Biochemist: A tryptophan on a helix stands out at this site on Recombinase A from Actinomycetota. The target sequence is: MREWAEQGAPTVGEILRIPPGGVAALVGPHGSGLTALGISLLAESSSGTVVVVDGRGWFSPETAWRAGIAPERLVVVRRLGAEEVPRVVAALVDGIGQVYVELPTRLDPTALRRLAARIRARRSRALFRSTSALPSGVATLTIEAVDVVWEGVGRGYGRLRRRRTTVRARGKAMGGTARTLELEDDGANGLRVVSGVAAAATGRAAG

The starting design, a 67-residue minibinder, is: SIIKLLKKLIKYPRKNKIFAIIDLEGTEEEIIKKFKENVKEYEEAKKQGLFPKEIVDAYDAIIKAFK

Predicted starting complex, target first:
């Protein structure tokens, strides 16, 4: 439970939902804050084991804890070759309901579609992190980082640092429409929605 | 096989509610050994109060200073 959640402000999981058997694609350059967003979406969608397939070894377990995933729920799988990723993920979704995967940059579209079909059959939830768009037929929700701004950096600003990420979400999970959201990560309070949905909940403009 | 091993390690009992890291590099024997060593190390660190609170606090301080 987030005791410091903004009054009336929705969580990312209340706006962007991954249905059972669904794949969400997180598309954008590294450093965009998409990992924190993806883990937050998984944290809100279930209470079971969360497996992170971390092909580059850069995942920090603290990202999961900050998103509210209790440490005992988290398993991080590292040091696997890019060609092993589809096999490992397929095996994981047989018994694990939540998987976050950092995809290799060159993966066969047919392998991705087969994996998506397996995830659907097992009714698992998966997030696929990619720097480029996924082939059609893979994701039911695509979340693309379209802008990233850091605030409070440099001399004279003290220690205050915030990342604002603008994302565009689209796909079948959004009813065929697109939505643009601004998200803030200050490193302390988890990920917050600061615009794009505040109008529906409180009538507040993007802030 | 590596897949069968992975499934076993994910369900391996862990004391003190600690997370797991599974490094798939090496032989099956090497993977199992490193996994069990990591679990013991992380369980001891948590028992001493080093996980997860202390590590999160240190990470947040670094983020606030630069990122």
């Amino acid at each position: 439970m987030r005791e410091w959640a903004e009054q009336g402000a929705p969580t990312v999981g209340e706006i962007l939902r991954i249905p059972p058997g669904g794949v969400a694609a997180l598309v954008g350059p590294h450093g965009s804050g998409l990992t924190a967003l993806g883990i937050s979406l998984l944290a809100e969608s279930s209470s079971g084991t969360v497996v992170v397939v971390d092909g580059r070894g850069w995942f920090s377990p603290e990202t999961a804890w900050r998103a509210g995933i209790a440490p005992e729920r988290l398993v991080v799988v590292r040091r696997l070759g890019a060609e092993e990723v589809p096999r490992v993920v397929a095996a994981l979704v047989d018994g694990i309901g939540q998987v976050y995967v950092e995809l290799p940059t060159r993966l066969d579209p047919t392998a991705l579609r087969r994996l998506a079909a397996r995830i659907r059959a097992r009714r698992s939830r998966a997030l696929f992190r990619s720097t480029s768009a996924l082939p059609s037929g893979v994701a039911t929700l695509t979340i693309e980082a379209v802008d990233v701004v850091w605030e409070g950096v440099g001399r004279g600003y003290g220690r205050l640092r915030r990342r604002r990420t603008t994302v565009r979400a689209r796909g079948k999970a959004m009813g065929g429409t697109a939505r643009t959201l601004e998200l803030e990560d200050d490193g302390a309070n988890g990920l917050r929605v600061v615009s794009g949905v505040a109008a529906a909940a409180t009538g507040r403009a993007a802030g | 096989s590596i897949i069968k091993l992975l499934k076993k390690l994910i369900k391996y009992p862990r004391k003190n509610k600690i997370f797991a890291i599974i490094d798939l590099e090496g032989t099956e024997e090497e993977i199992i050994k490193k996994f069990k060593e990591n679990v013991k190390e992380y369980e001891e660190a948590k028992k001493q109060g080093l996980f997860p609170k202390e590590i999160v606090d240190a990470y947040d301080a670094i983020i606030k200073a630069f990122k």

How do they meet?

Structural biologist: Every structure and outcome here is computed, and none is measured. That tryptophan is target W65, touched by binder F19, I55 and V56. A binder strand pairs with the backbone of target L74, V76 and R78, while the binder's first helix covers target V75, V77, A91 and L92.

Biochemist: Does mutating the binder from R to E at position 14, K to Y at 34 and P to Y at 52 hurt binding?

Structural biologist: Yes, predicted binding suffers, so the starting design remains our baseline. Binder R14 hydrogen-bonds to target E72's backbone, K34 lies near the like-charged target R78 and R79, and P52 grazes target W65. The variant cannot be placed reliably, and no single mutation can be blamed.

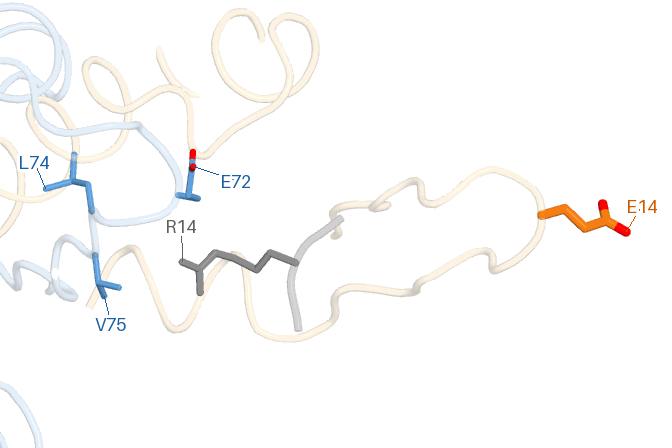
R to E at position 14, overlaid on the earlier pose, with the old side chain gray, the new one orange and target E72, L74 and V75 blue. Here and below, any dashes link polar atoms that lie close in one sampled model; the text goes by what most predictions agree on, which may be fewer bonds.

Biochemist: Would a variant with P to A at position 13 and E to M at 25 bind less well?

Structural biologist: No, it is predicted to bind better and becomes the baseline. Binder position 25 trades its salt bridge with target R79 for a backbone hydrogen bond, still resting against that arginine. The pose shifts, and binder F19 reaches target V76. Position 13 has no lasting contact either way, though removing proline may steady the helix.

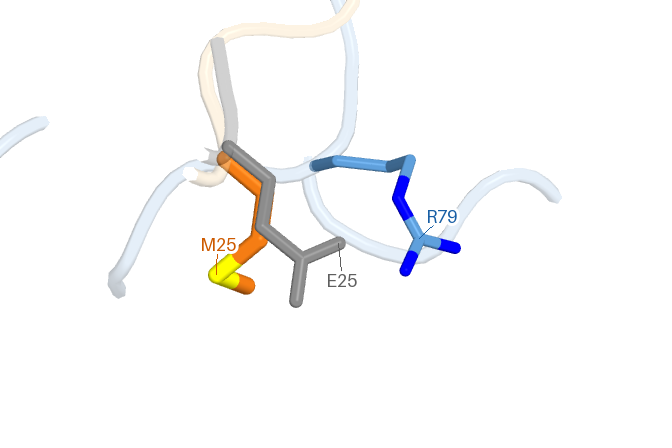
E to M at position 25, with target R79.

Biochemist: What happens to affinity with I to E at position 3, I to V at 18 and M to S at 25?

Structural biologist: Predicted affinity rises, and all three carry forward. Binder E3 gives up target V88 but forms a salt bridge with target R87, while binder K7 gains one with target D94. V18 stays peripheral. S25 still touches target R79 without the backbone bond, and binder F19 and D23 lose target V76 and R78, respectively. The new charge pairs may outweigh those losses.

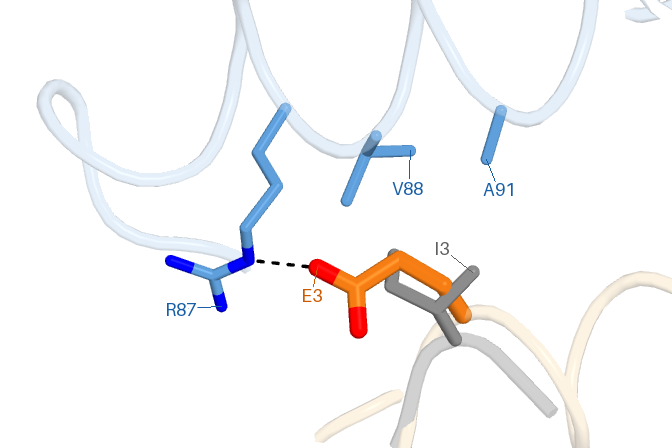
I to E at position 3, with target R87, V88 and A91.

Biochemist: Do A to G at position 13 and K to E at 53 hurt binding?

Structural biologist: Yes, modelled binding is far worse, so neither stays. Binder A13 and K53 lose faint contacts with target V75 and E62, and binder R14 loses a hydrogen bond to target G95's backbone. That hardly explains such a drop. Glycine may loosen the helix, or target E62 may repel the glutamate.

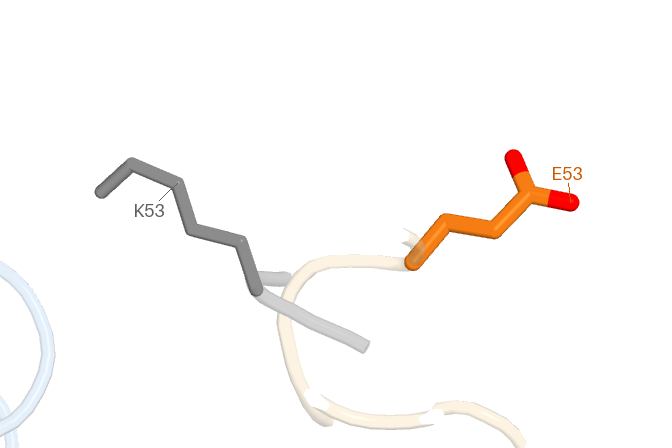
K to E at position 53, with the old binder overlaid on the new pose and no target residue close enough to draw.

Biochemist: Would L to F at position 6, K to Y at 7 and I to Y at 21 weaken binding?

Structural biologist: Yes, greatly, by prediction, and the baseline stands. There, binder L6 nestles against target V77 and L92, K7 meets target A91 and D94, and I21 touches target R78. The variant finds no dependable pose. Aromatic rings might crowd the helix face, and tyrosine cannot preserve the salt bridge.

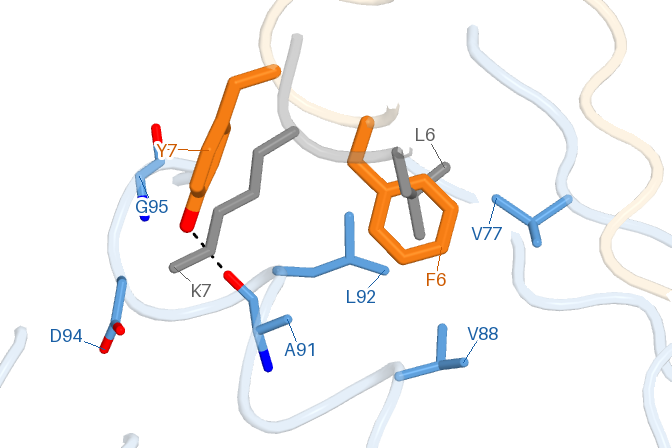
L to F at position 6 and K to Y at 7, with target V77, A91, L92 and D94.

Biochemist: How does affinity respond to E to A at position 3 and A to Y at 20?

Structural biologist: Computed affinity falls sharply, so both are dropped. Alanine cannot pair with target R87. Binder A20 bonds to the backbone of target L74 and V76 and lies against V75, where tyrosine may not fit. With the variant's placement uncertain, either cause is conjecture.

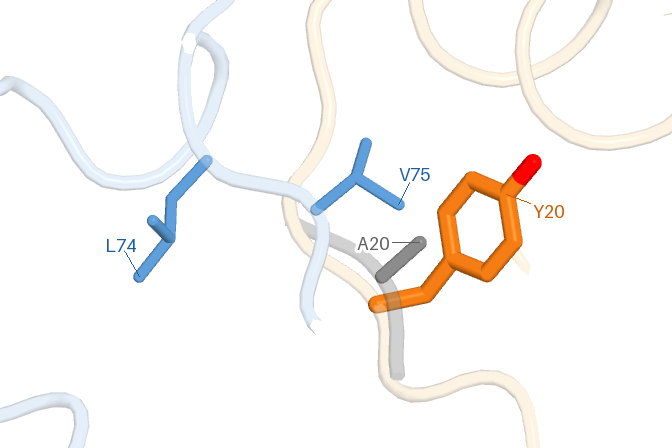
A to Y at position 20, with target L74 and V75.

Biochemist: Do R to E at position 14 and P to N at 52 hurt binding?

Structural biologist: No, they are predicted to help, and both join the baseline. Binder E14 keeps contact with target T49 but loses arginine's hydrogen bonds to target T49 and G95 and its contact with I96. Position 52 makes no steady contact before or after, so the contacts don't explain the gain. The same glutamate appears in the first variant, suggesting that accompanying mutations or the pose matter.

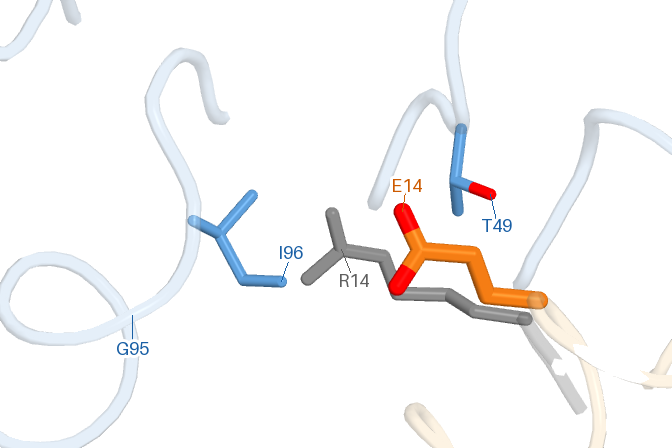
R to E at position 14, with target T49, G95 and I96.

Biochemist: Would the variant with Y to V at position 59 and A to E at 61 bind less well?

Structural biologist: No, it is expected to bind about as well, and the baseline is retained. Both positions lie in the binder's third helix, and neither consistently reaches the target with either side chain.

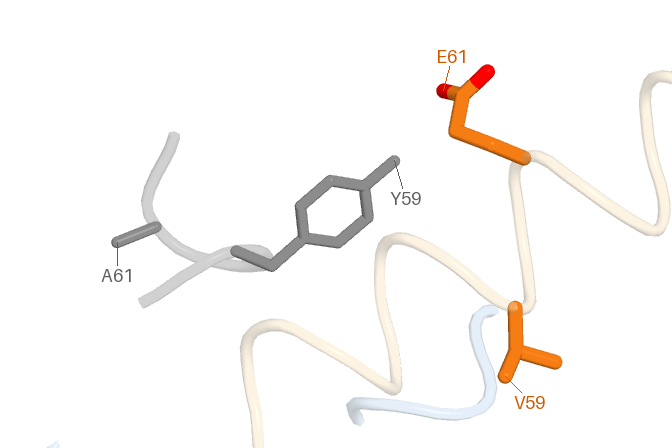
Y to V at position 59 and A to E at 61, with the old binder overlaid on the new pose and no target residue in range.

Biochemist: What happens to affinity with A to K at position 65 and F to L at 66?

Structural biologist: Predicted affinity holds steady, and neither is kept. Both positions remain off the interface. Binder V56 loses contact with target W65 at no evident net cost.

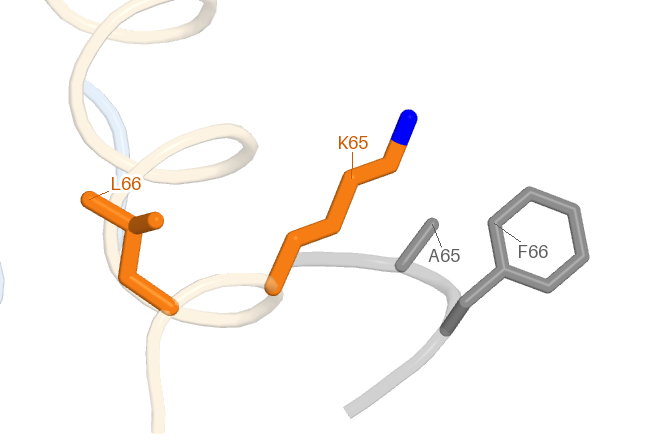
A to K at position 65 and F to L at 66, with the old binder overlaid on the new pose and no target residue nearby.

Biochemist: Do V to A at position 56 and K to N at 67 hurt binding?

Structural biologist: No, modelled binding is essentially unchanged, so the baseline stays. The smaller binder A56 still reaches target W65, position 67 remains free, and binder I10 picks up target I96.

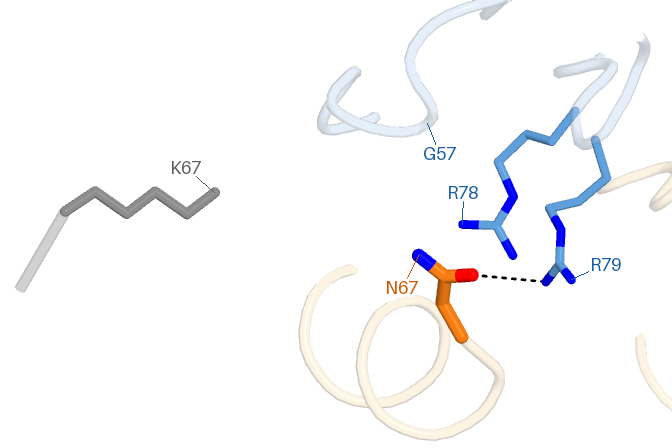
K to N at position 67, with the old binder overlaid on the new pose, beside target G57, R78 and R79.

Biochemist: Would K to A at position 64 and F to L at 66 give a weaker binder?

Structural biologist: No, predicted binding is similar, and neither carries forward. Binder K64 leans on target R66 despite their like charges. Alanine removes both the packing and the repulsion, which may cancel. Binder position 66 again makes no stable contact.

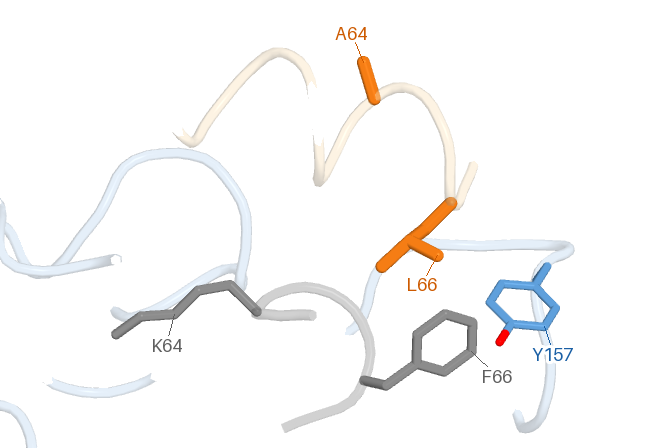
K to A at position 64 and F to L at 66, with the old binder overlaid on the new pose, beside target Y157.

Biochemist: What becomes of affinity with E to D at position 3, E to P at 14 and F to L at 51?

Structural biologist: Computed affinity drops steeply, so we keep the baseline. No trustworthy pose emerges, and each mutation is suspect. Aspartate may be too short for target R87, proline may distort the helix beside target T49, and leucine removes a ring that rests on target W65 and P71.

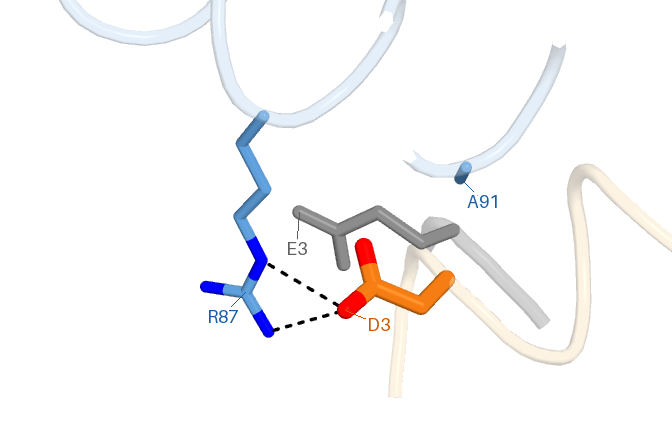
E to D at position 3, with target R87 and A91.

Biochemist: Do E to P at position 14 and L to Y at 24 hurt binding?

Structural biologist: Yes, the predicted loss is large, and both are discarded. The variant's docking is unresolved. Proline could again disturb the helix. Binder L24 sits against target V77 and bonds to target R78's backbone, an arrangement that a bulkier tyrosine might upset.

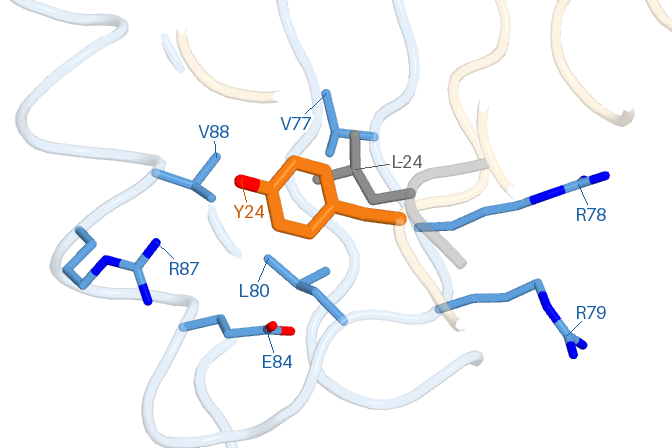
L to Y at position 24, with target V77, R78, R79 and L80.

Biochemist: Would the variant with F to W at position 66 and K to H at 67 bind less well?

Structural biologist: No, about as well in the prediction, leaving the baseline in place. Binder H67 adds a hydrogen bond to target R78, which binder I21 now also touches, while binder W66 stays unengaged. Extra contacts need not improve predicted affinity.

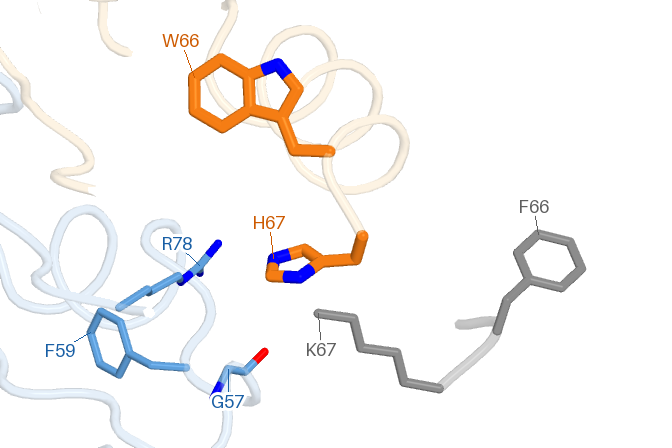
K to H at position 67 and F to W at 66, with the old binder overlaid on the new pose, beside target G57, F59 and R78.

Biochemist: What happens to affinity with I to L at position 10, E to D at 14 and I to Y at 21?

Structural biologist: Predicted affinity falls, and none is adopted. Binder position 10 moves from target V51 to V75 and L92, D14 hydrogen-bonds to target T49, and Y21 settles against target V76 and R78, which isoleucine only brushes. Target V77 gains binder I22 but loses binder L6. The helix may sit less snugly, though the contacts give no clear cause.

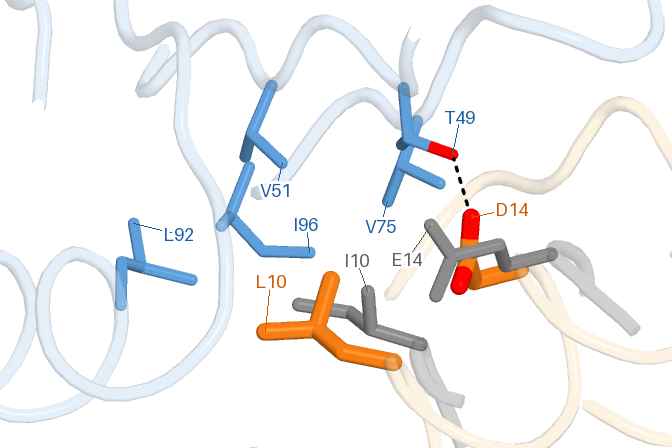
I to L at position 10 and E to D at 14, with target T49, V51, V75, L92 and I96.

Biochemist: Which design is best overall?

Structural biologist: The baseline carrying E3, A13, E14, V18, S25 and N52, which has a confidently modelled interface and is predicted to bind far better than the start: SIEKLLKKLIKYAEKNKVFAIIDLSGTEEEIIKKFKENVKEYEEAKKQGLFNKEIVDAYDAIIKAFK

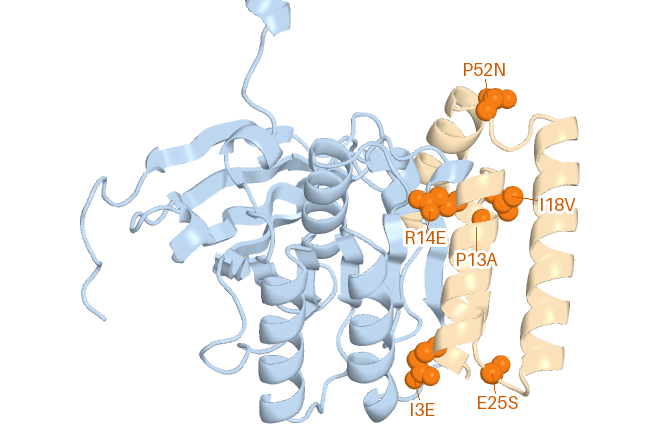
The whole final complex, with the target pale blue, the binder pale orange and side chains that differ from the start as orange spheres.

Biochemist: What does this target want from a binder?

Structural biologist: The predictions favor backbone pairing with target L74, V76 and R78, through a small binder A20 and aliphatic I22 and L24. On the binder's first helix, aliphatic L6 and I10 cover target V77, L92 and V51, K7 meets target A91, and acidic E3 pairs with target R87. Aromatic binder F19 and F51 gather around target W65 and P71, with valine or alanine at position 56, while binder D60 pairs with target R66.

The binder's C-terminal end tolerates change without predicted gain. The predictions disfavor variants with glycine or proline in the first helix around positions 13 and 14, or new aromatic rings at 6, 7, 20, 21 or 24, although those mutations always come with others, so their individual costs remain inferred.